# Designing a small binder for the antitoxin HicB

A tryptophan sits on one strand of this site on the antitoxin HicB from Kineosporia, a site made of strands, loops and a helical face that mixes acidic and greasy side chains. The binder is a 70-residue miniprotein. All structures and changes in binding here are predicted, not measured.

Target: MTSVDVTVEVSAQREGKWWVLRMADGVTQAKSLGDVDEMVRDYVSLMRDVPAERVRVDLVSIDPGSGMAVQVEGAKRAQEEAEQAQKVAARAIRDTAKALKQSGLAGLEVARVLGVSPQRVSQLIKKDA

Starting binder: SRRRIKVLFERETPDEENGEPGPRKIYIRVPSPSDIEEVKEQLAALIKSGIITEEEAEEILREVLELLRQ

A model of the two together, with the target as the first chain:
Amino acid sequence: MTSVDVTVEVSAQREGKWWVLRMADGVTQAKSLGDVDEMVRDYVSLMRDVPAERVRVDLVSIDPGSGMAVQVEGAKRAQEEAEQAQKVAARAIRDTAKALKQSGLAGLEVARVLGVSPQRVSQLIKKDA
Amino acid sequence: SRRRIKVLFERETPDEENGEPGPRKIYIRVPSPSDIEEVKEQLAALIKSGIITEEEAEEILREVLELLRQ
């Protein structure tokens, strides 16, 4: 695969036994999400007379149907927010451990203040590159 | 022998009555000519999704059946 001539955004929506595949100029269907790329490439190659292998398929939305799209998006957003919150917390704990050590606390004292193991404190105050 | 039936159904004018135009092109592909029930399932999904009307589905099915006769 040397290059991409066309990128196509596709939204998939489950209806019955089929995934309805919506694109800007048309619609097709696939029986499985694993078939989406092949079906879209087949369609696009016919419509634009380009080799299928030069088509990039970007599946931008997957709606499993039965009114679940909003619930799925909410769950994914909540997971993303939790991941970001964990990253922020990890940085805050690391910065606080370093500040406590710099203020004169021993590693065991830092561990007790932060409520973490002494081994964890050693990891937190390791010098970054 | 034929490998797949491929039908491209194209409207002249998208339906705009619900605030968004419907798709102009509907592509149906059947892996085997003996899978007419699969085509009916595909069309039913498109009707239920609001993409085609029952009249359009009948037209597409007629094209598929004609291709099967060849």

The binder's second strand pairs with the target's backbone at D25 and V27, while its first helix lies across the target's E15, W18, V20 and Q29. Each mutant is made from, and compared with, the baseline: the best design so far.

## L46→S

How would L46→S change the interaction with the target?

Prediction: It would weaken it greatly. Leucine in the binder's helix packs against the target's V20 and Q29. Serine hydrogen-bonds to Q29 but leaves V20, and that bond probably cannot replace the lost hydrophobic packing.

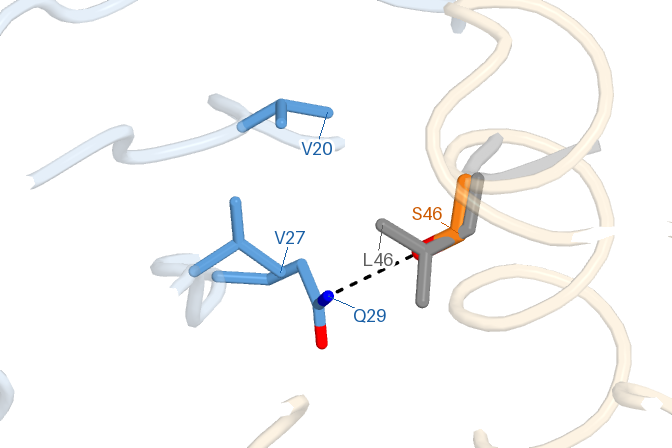
L46→S near target V20, V27 and Q29, with the old side chain gray, the new one orange and target residues blue. In every panel, a dashed line is a polar contact in that particular model; the description keeps to bonds found in a majority of the models.

## E16→R

Suppose we introduce E16→R. What happens to binding?

Prediction: Binding stays about the same. Neither side chain at this binder loop position keeps a steady contact with the target, and the baseline is unchanged.

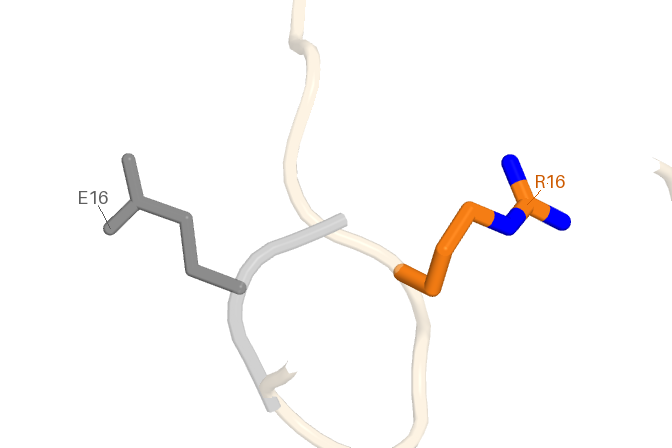
E16→R, with the old binder laid onto the new pose and no target residue close enough to draw.

## R24→S/S49→E

Is R24→S/S49→E likely to harm binding?

Prediction: No, it is likely neutral, so neither change is kept. In the binder's loop, S24 gains a hydrogen bond to the backbone of target D25. In its helix, E49 forms a salt bridge with target R22 but also approaches the like-charged E15, so attraction and repulsion may cancel.

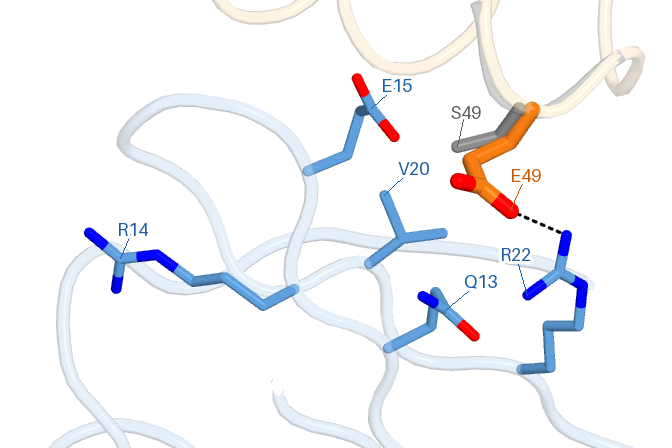
S49→E near target Q13, R14, E15, V20 and R22.

## R29→K/I51→V

How would R29→K/I51→V affect the interaction?

Prediction: It would weaken it. Arginine on the binder's second strand bridges to both E38 and D42 of the target, while lysine reaches only D42. The shorter valine in the binder's loop keeps target V27 but loses R22. Either loss could matter.

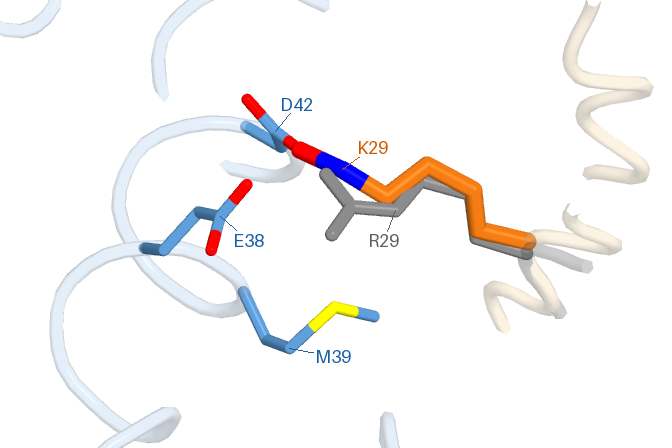
R29→K near target E38, M39 and D42.

## Y27→H

What happens to binding with Y27→H?

Prediction: Binding decreases. Tyrosine on the binder's second strand packs against the target's T28, M39, D42, Y43 and L46. Histidine preserves the strand pairing and a hydrogen bond to D42 but loses M39 and L46, suggesting that the larger ring fills this space better.

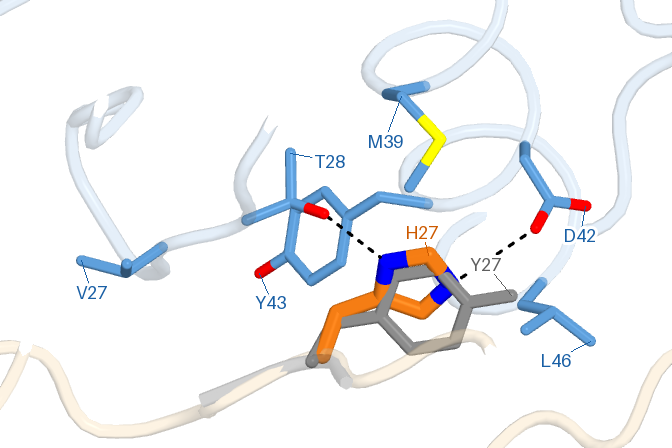
Y27→H among target V27, T28, M39, D42, Y43 and L46.

## A45→Y

Is A45→Y likely to be harmful?

Prediction: Yes, it likely harms binding. Alanine in the binder's helix rests on target E15, and tyrosine adds G16 and W18. The extra contacts do not explain the decline, though the ring may be too bulky here.

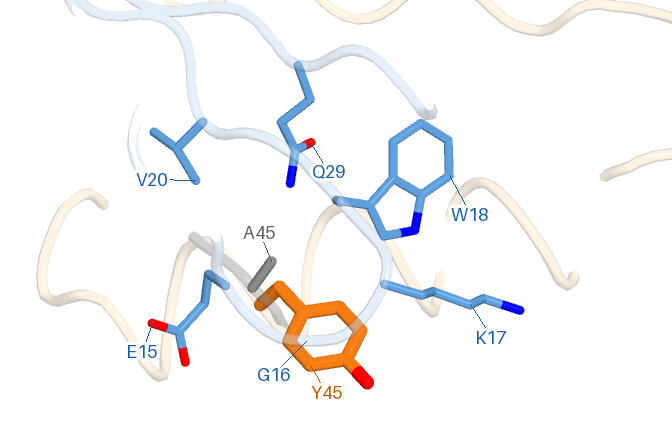
A45→Y near target E15, G16, K17, W18, V20 and Q29.

## K6→M/L46→F

How would K6→M/L46→F change the interaction?

Prediction: It would weaken it greatly. Methionine on the binder's first strand cannot make lysine's salt bridge to target D42. Phenylalanine adds target V27 and T28 to leucine's contacts, yet the binder loses its backbone bond from K25 to target D25. The ring may push the partners out of alignment, but the two changes share the result.

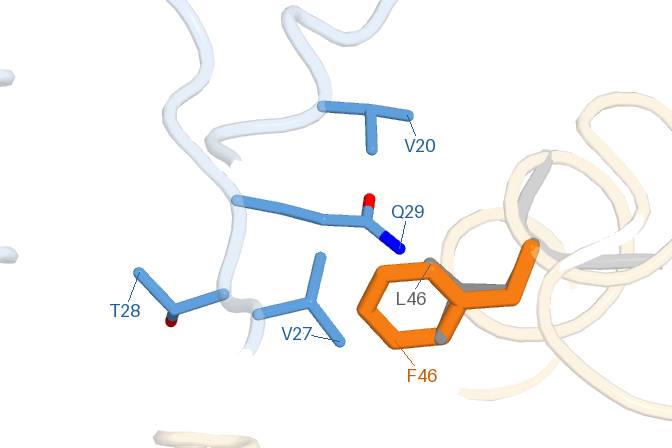
L46→F near target V20, V27, T28 and Q29.

## E41→R/S49→D

Suppose we introduce E41→R/S49→D. What happens to binding?

Prediction: Binding drops sharply, with no reliable placement of the binder. Both changes lie in its helix. E41 had a salt bridge with target K17, which arginine would repel, and aspartate puts a negative charge near target E15. Either could be responsible.

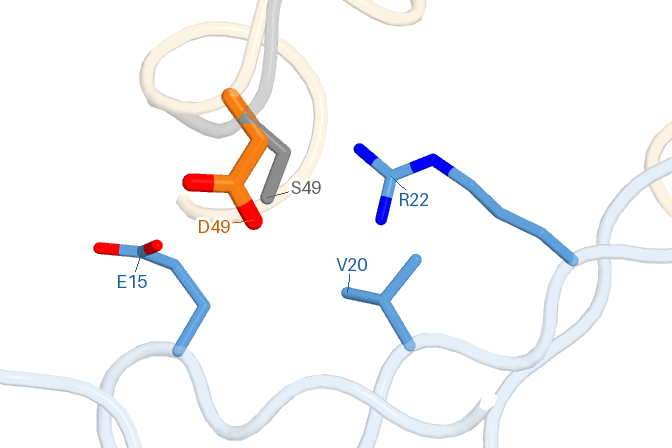
S49→D near target E15, V20 and R22, with the mutant laid onto the earlier pose.

## Y27→I/K48→R

Is Y27→I/K48→R likely to harm binding?

Prediction: Yes, likely severely, and the binding geometry becomes uncertain. Isoleucine lacks the ring and hydroxyl that tyrosine presents to the target's helical face. Arginine keeps the charge that binder K48 uses against target E15, so the tyrosine's loss is the likelier cause.

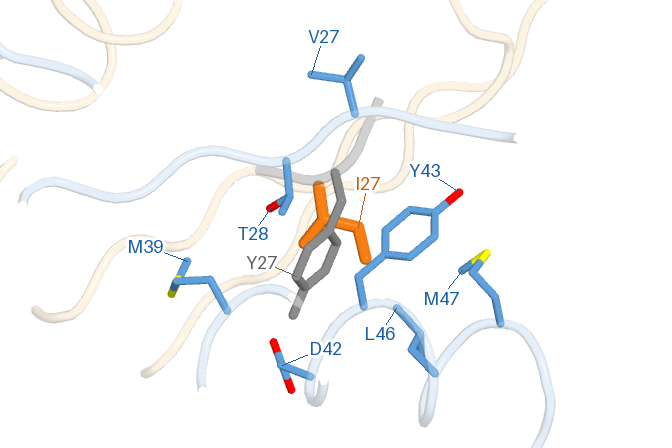
Y27→I near target V27, T28, M39, D42, Y43, L46 and M47.

## E41→K/A45→G

How would E41→K/A45→G alter the interaction?

Prediction: It would weaken it greatly. Lysine loses the salt bridge to target K17, glycine only grazes target E15, and binder K48 loses its bridge to E15 too. Glycine may also loosen the binder's helix.

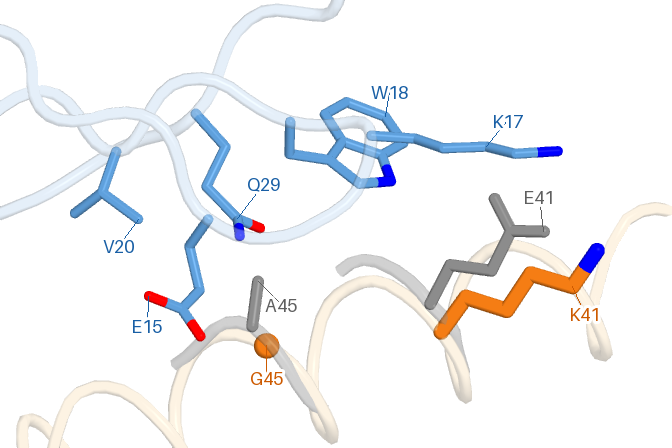
E41→K/A45→G near target E15, K17, W18, V20 and Q29.

## Q42→T/A45→H

What happens to binding with Q42→T/A45→H?

Prediction: Binding falls steeply, and no trustworthy complex emerges. Binder Q42 packed against target W18 and Q29 and hydrogen-bonded to the latter. Threonine may be too short for that role, while histidine may crowd the spot where alanine met target E15.

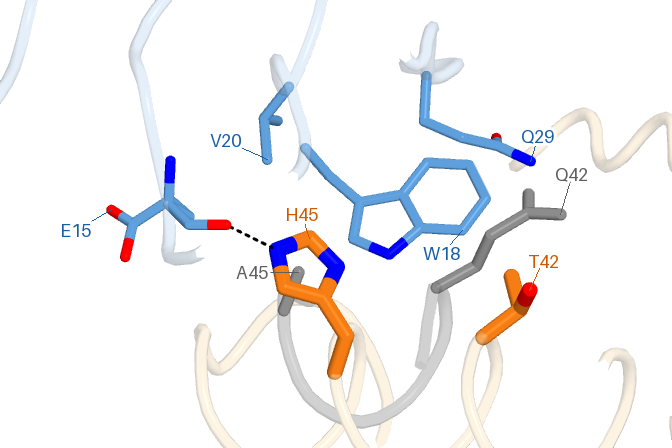
Q42→T/A45→H near target E15, W18, V20 and Q29.

## I26→Q/R29→Q

Is I26→Q/R29→Q likely to be harmful?

Prediction: Yes, it is likely very harmful to binding. Position 26 makes only glancing contact before and after. Glutamine at binder position 29 loses both salt bridges and pairs its backbone with target V27, while binder K25 loses its bond to target D25. The strand appears to have slipped out of register.

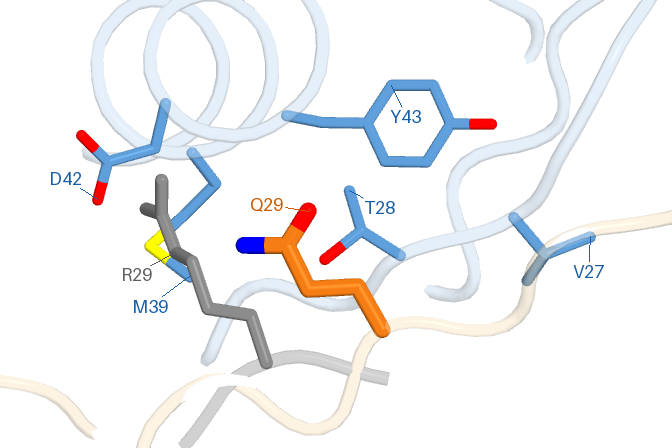
R29→Q near target V27, T28, M39, D42 and Y43, with the old binder laid onto the new pose.

## K25→F/Q42→R

How would K25→F/Q42→R change the interaction?

Prediction: It would strengthen it, and this mutant becomes the baseline. Phenylalanine keeps lysine's strand pairing and packing on target M47, and plausibly suits that greasy neighbor better. Arginine keeps glutamine's contacts with target W18 and Q29. Binder L8 gains target Y43, and binder R24 adds a backbone bond to target D25. Neither change can be credited alone.

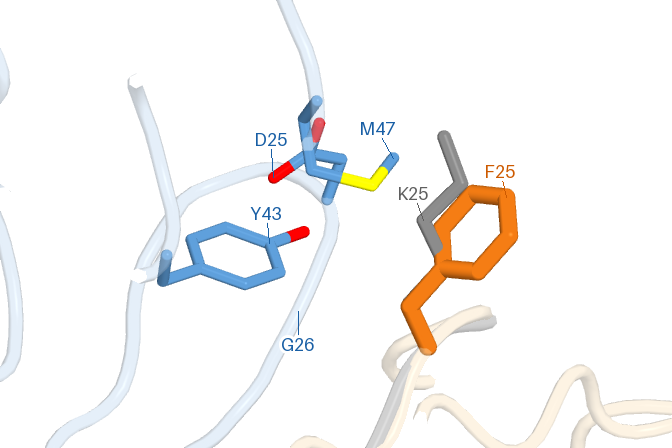
K25→F near target D25, G26, Y43 and M47.

## E38→I/S49→N

Suppose we introduce E38→I/S49→N. What happens to binding?

Prediction: Binding decreases greatly, leaving no dependable pose. In the baseline's helix, E38 packs on target W18 and S49 hydrogen-bonds to target R22. Branched isoleucine or polar asparagine might disturb these contacts, but the cause is unresolved.

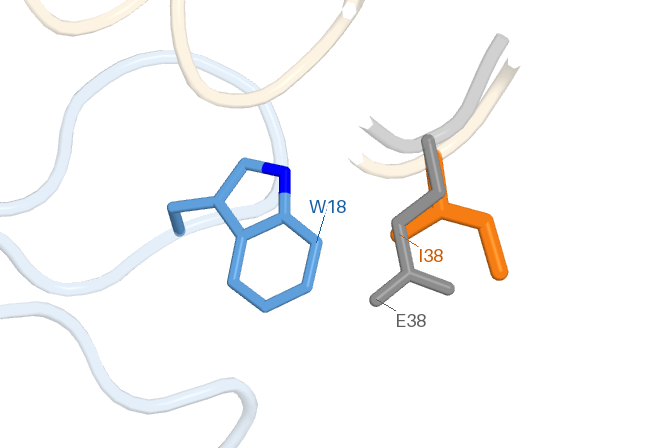
E38→I beside target W18, with the mutant laid onto the earlier pose.

## R29→L/L46→F

Is R29→L/L46→F likely to harm binding?

Prediction: Yes, it is likely harmful. Leucine still touches target M39 but gives up the salt bridges to E38 and D42. Phenylalanine again spreads onto target V27 and T28, and whatever that contributes, it apparently cannot make up for the missing charge.

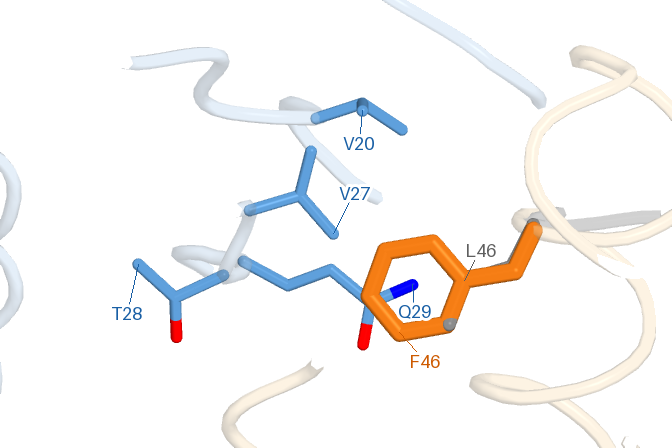
L46→F against target V20, V27, T28 and Q29.

## L46→Q/I51→Y

How would L46→Q/I51→Y affect the interaction?

Prediction: It would weaken it greatly, with the binder's position left in doubt. Glutamine brings a polar group to target V20, echoing the serine mutant. Tyrosine may also be too large where isoleucine lay against target R22 and V27.

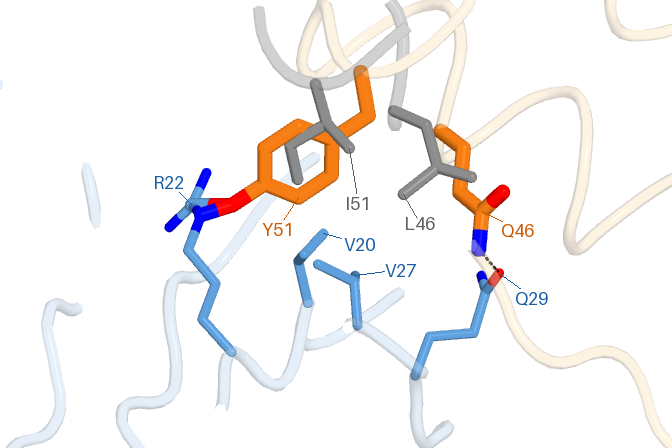
L46→Q/I51→Y near target V20, R22, V27 and Q29.

## E16→R

What happens to binding with E16→R on the current baseline?

Prediction: Binding increases, and the change is carried forward. This loop position still has no steady target contact, so the contacts explain neither the gain nor why the same change was neutral earlier.

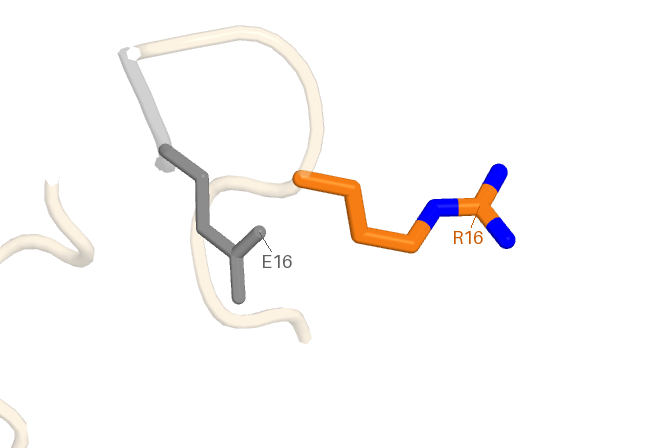
E16→R, with the old binder laid onto the new pose and no target residue within drawing range.

## P23→F/F25→D

Is P23→F/F25→D likely to be harmful?

Prediction: Yes, it likely harms binding badly. Replacing the binder's loop proline loses packing on target G26 and V27. Aspartate keeps the strand pairing and hydrogen-bonds to target Y43, but loses M47. A negative charge probably fits poorly beside this greasy patch and the target's own D25.

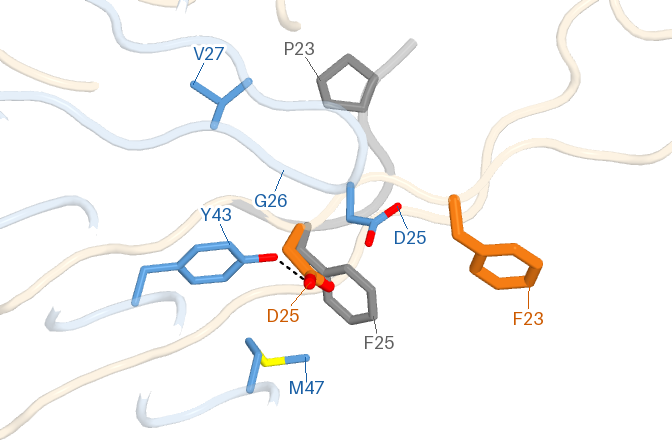
P23→F/F25→D near target D25, G26, V27, Y43 and M47.

## K48→R/S49→L

How would K48→R/S49→L change the interaction?

Prediction: It would strengthen it, giving a new baseline. Arginine retains the salt bridge to target E15. Leucine trades serine's hydrogen bond to target R22 for packing on Q13, E15 and V20. Covering that surface without adding negative charge may be what helps, though the changes are not separated.

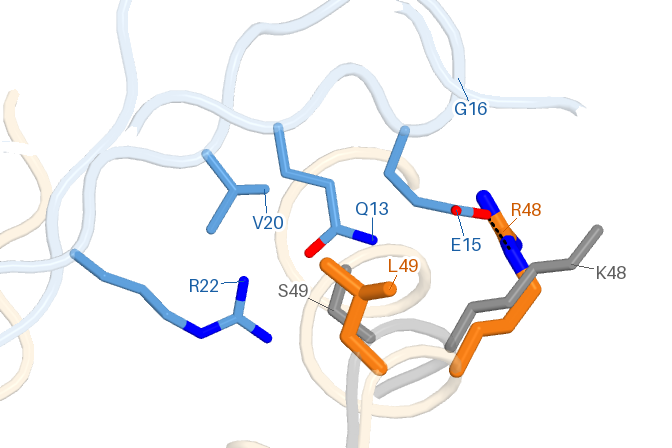
K48→R/S49→L near target Q13, E15, G16, V20 and R22.

## What this target wants

The best design carries E16→R/K25→F/Q42→R/K48→R/S49→L. It is predicted to bind far better than the start, with a confidently modelled interface.

Final binder: SRRRIKVLFERETPDRENGEPGPRFIYIRVPSPSDIEEVKERLAALIRLGIITEEEAEEILREVLELLRQ

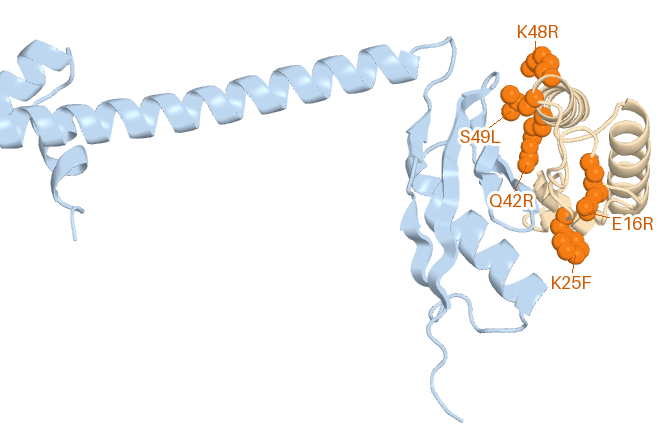
The final complex, with the target pale blue, the binder pale orange and side chains that differ from the start as orange spheres.

The predictions favor a binder strand paired with the target's D25 and V27. Along it, they favor tyrosine at 27 against the helical face, phenylalanine at 25 beside target Y43 and M47, and arginine at 29 reaching the acidic E38 and D42. Binder R4 and K6 add further salt bridges to that acidic pair.

On the binder's helix, they favor leucine at 46 and 49 over target V20, a small alanine at 45, a long polar side chain at 42 beside target W18 and Q29, and a positive charge at 48 for target E15. The best design also retains P23, E38, E41 and I51, which are only ever changed in pairs, so the evidence for them is thinner.

The predictions argue against polar replacements at binder position 46, smaller side chains at 27 and bulk at 45. Less directly, they disfavor losing the arginine at 29, a positive charge at 41 and an acid at 25. Extra contacts alone are no guarantee, since the larger rings at 45 and 46 touch more of the target in mutants predicted to bind less well.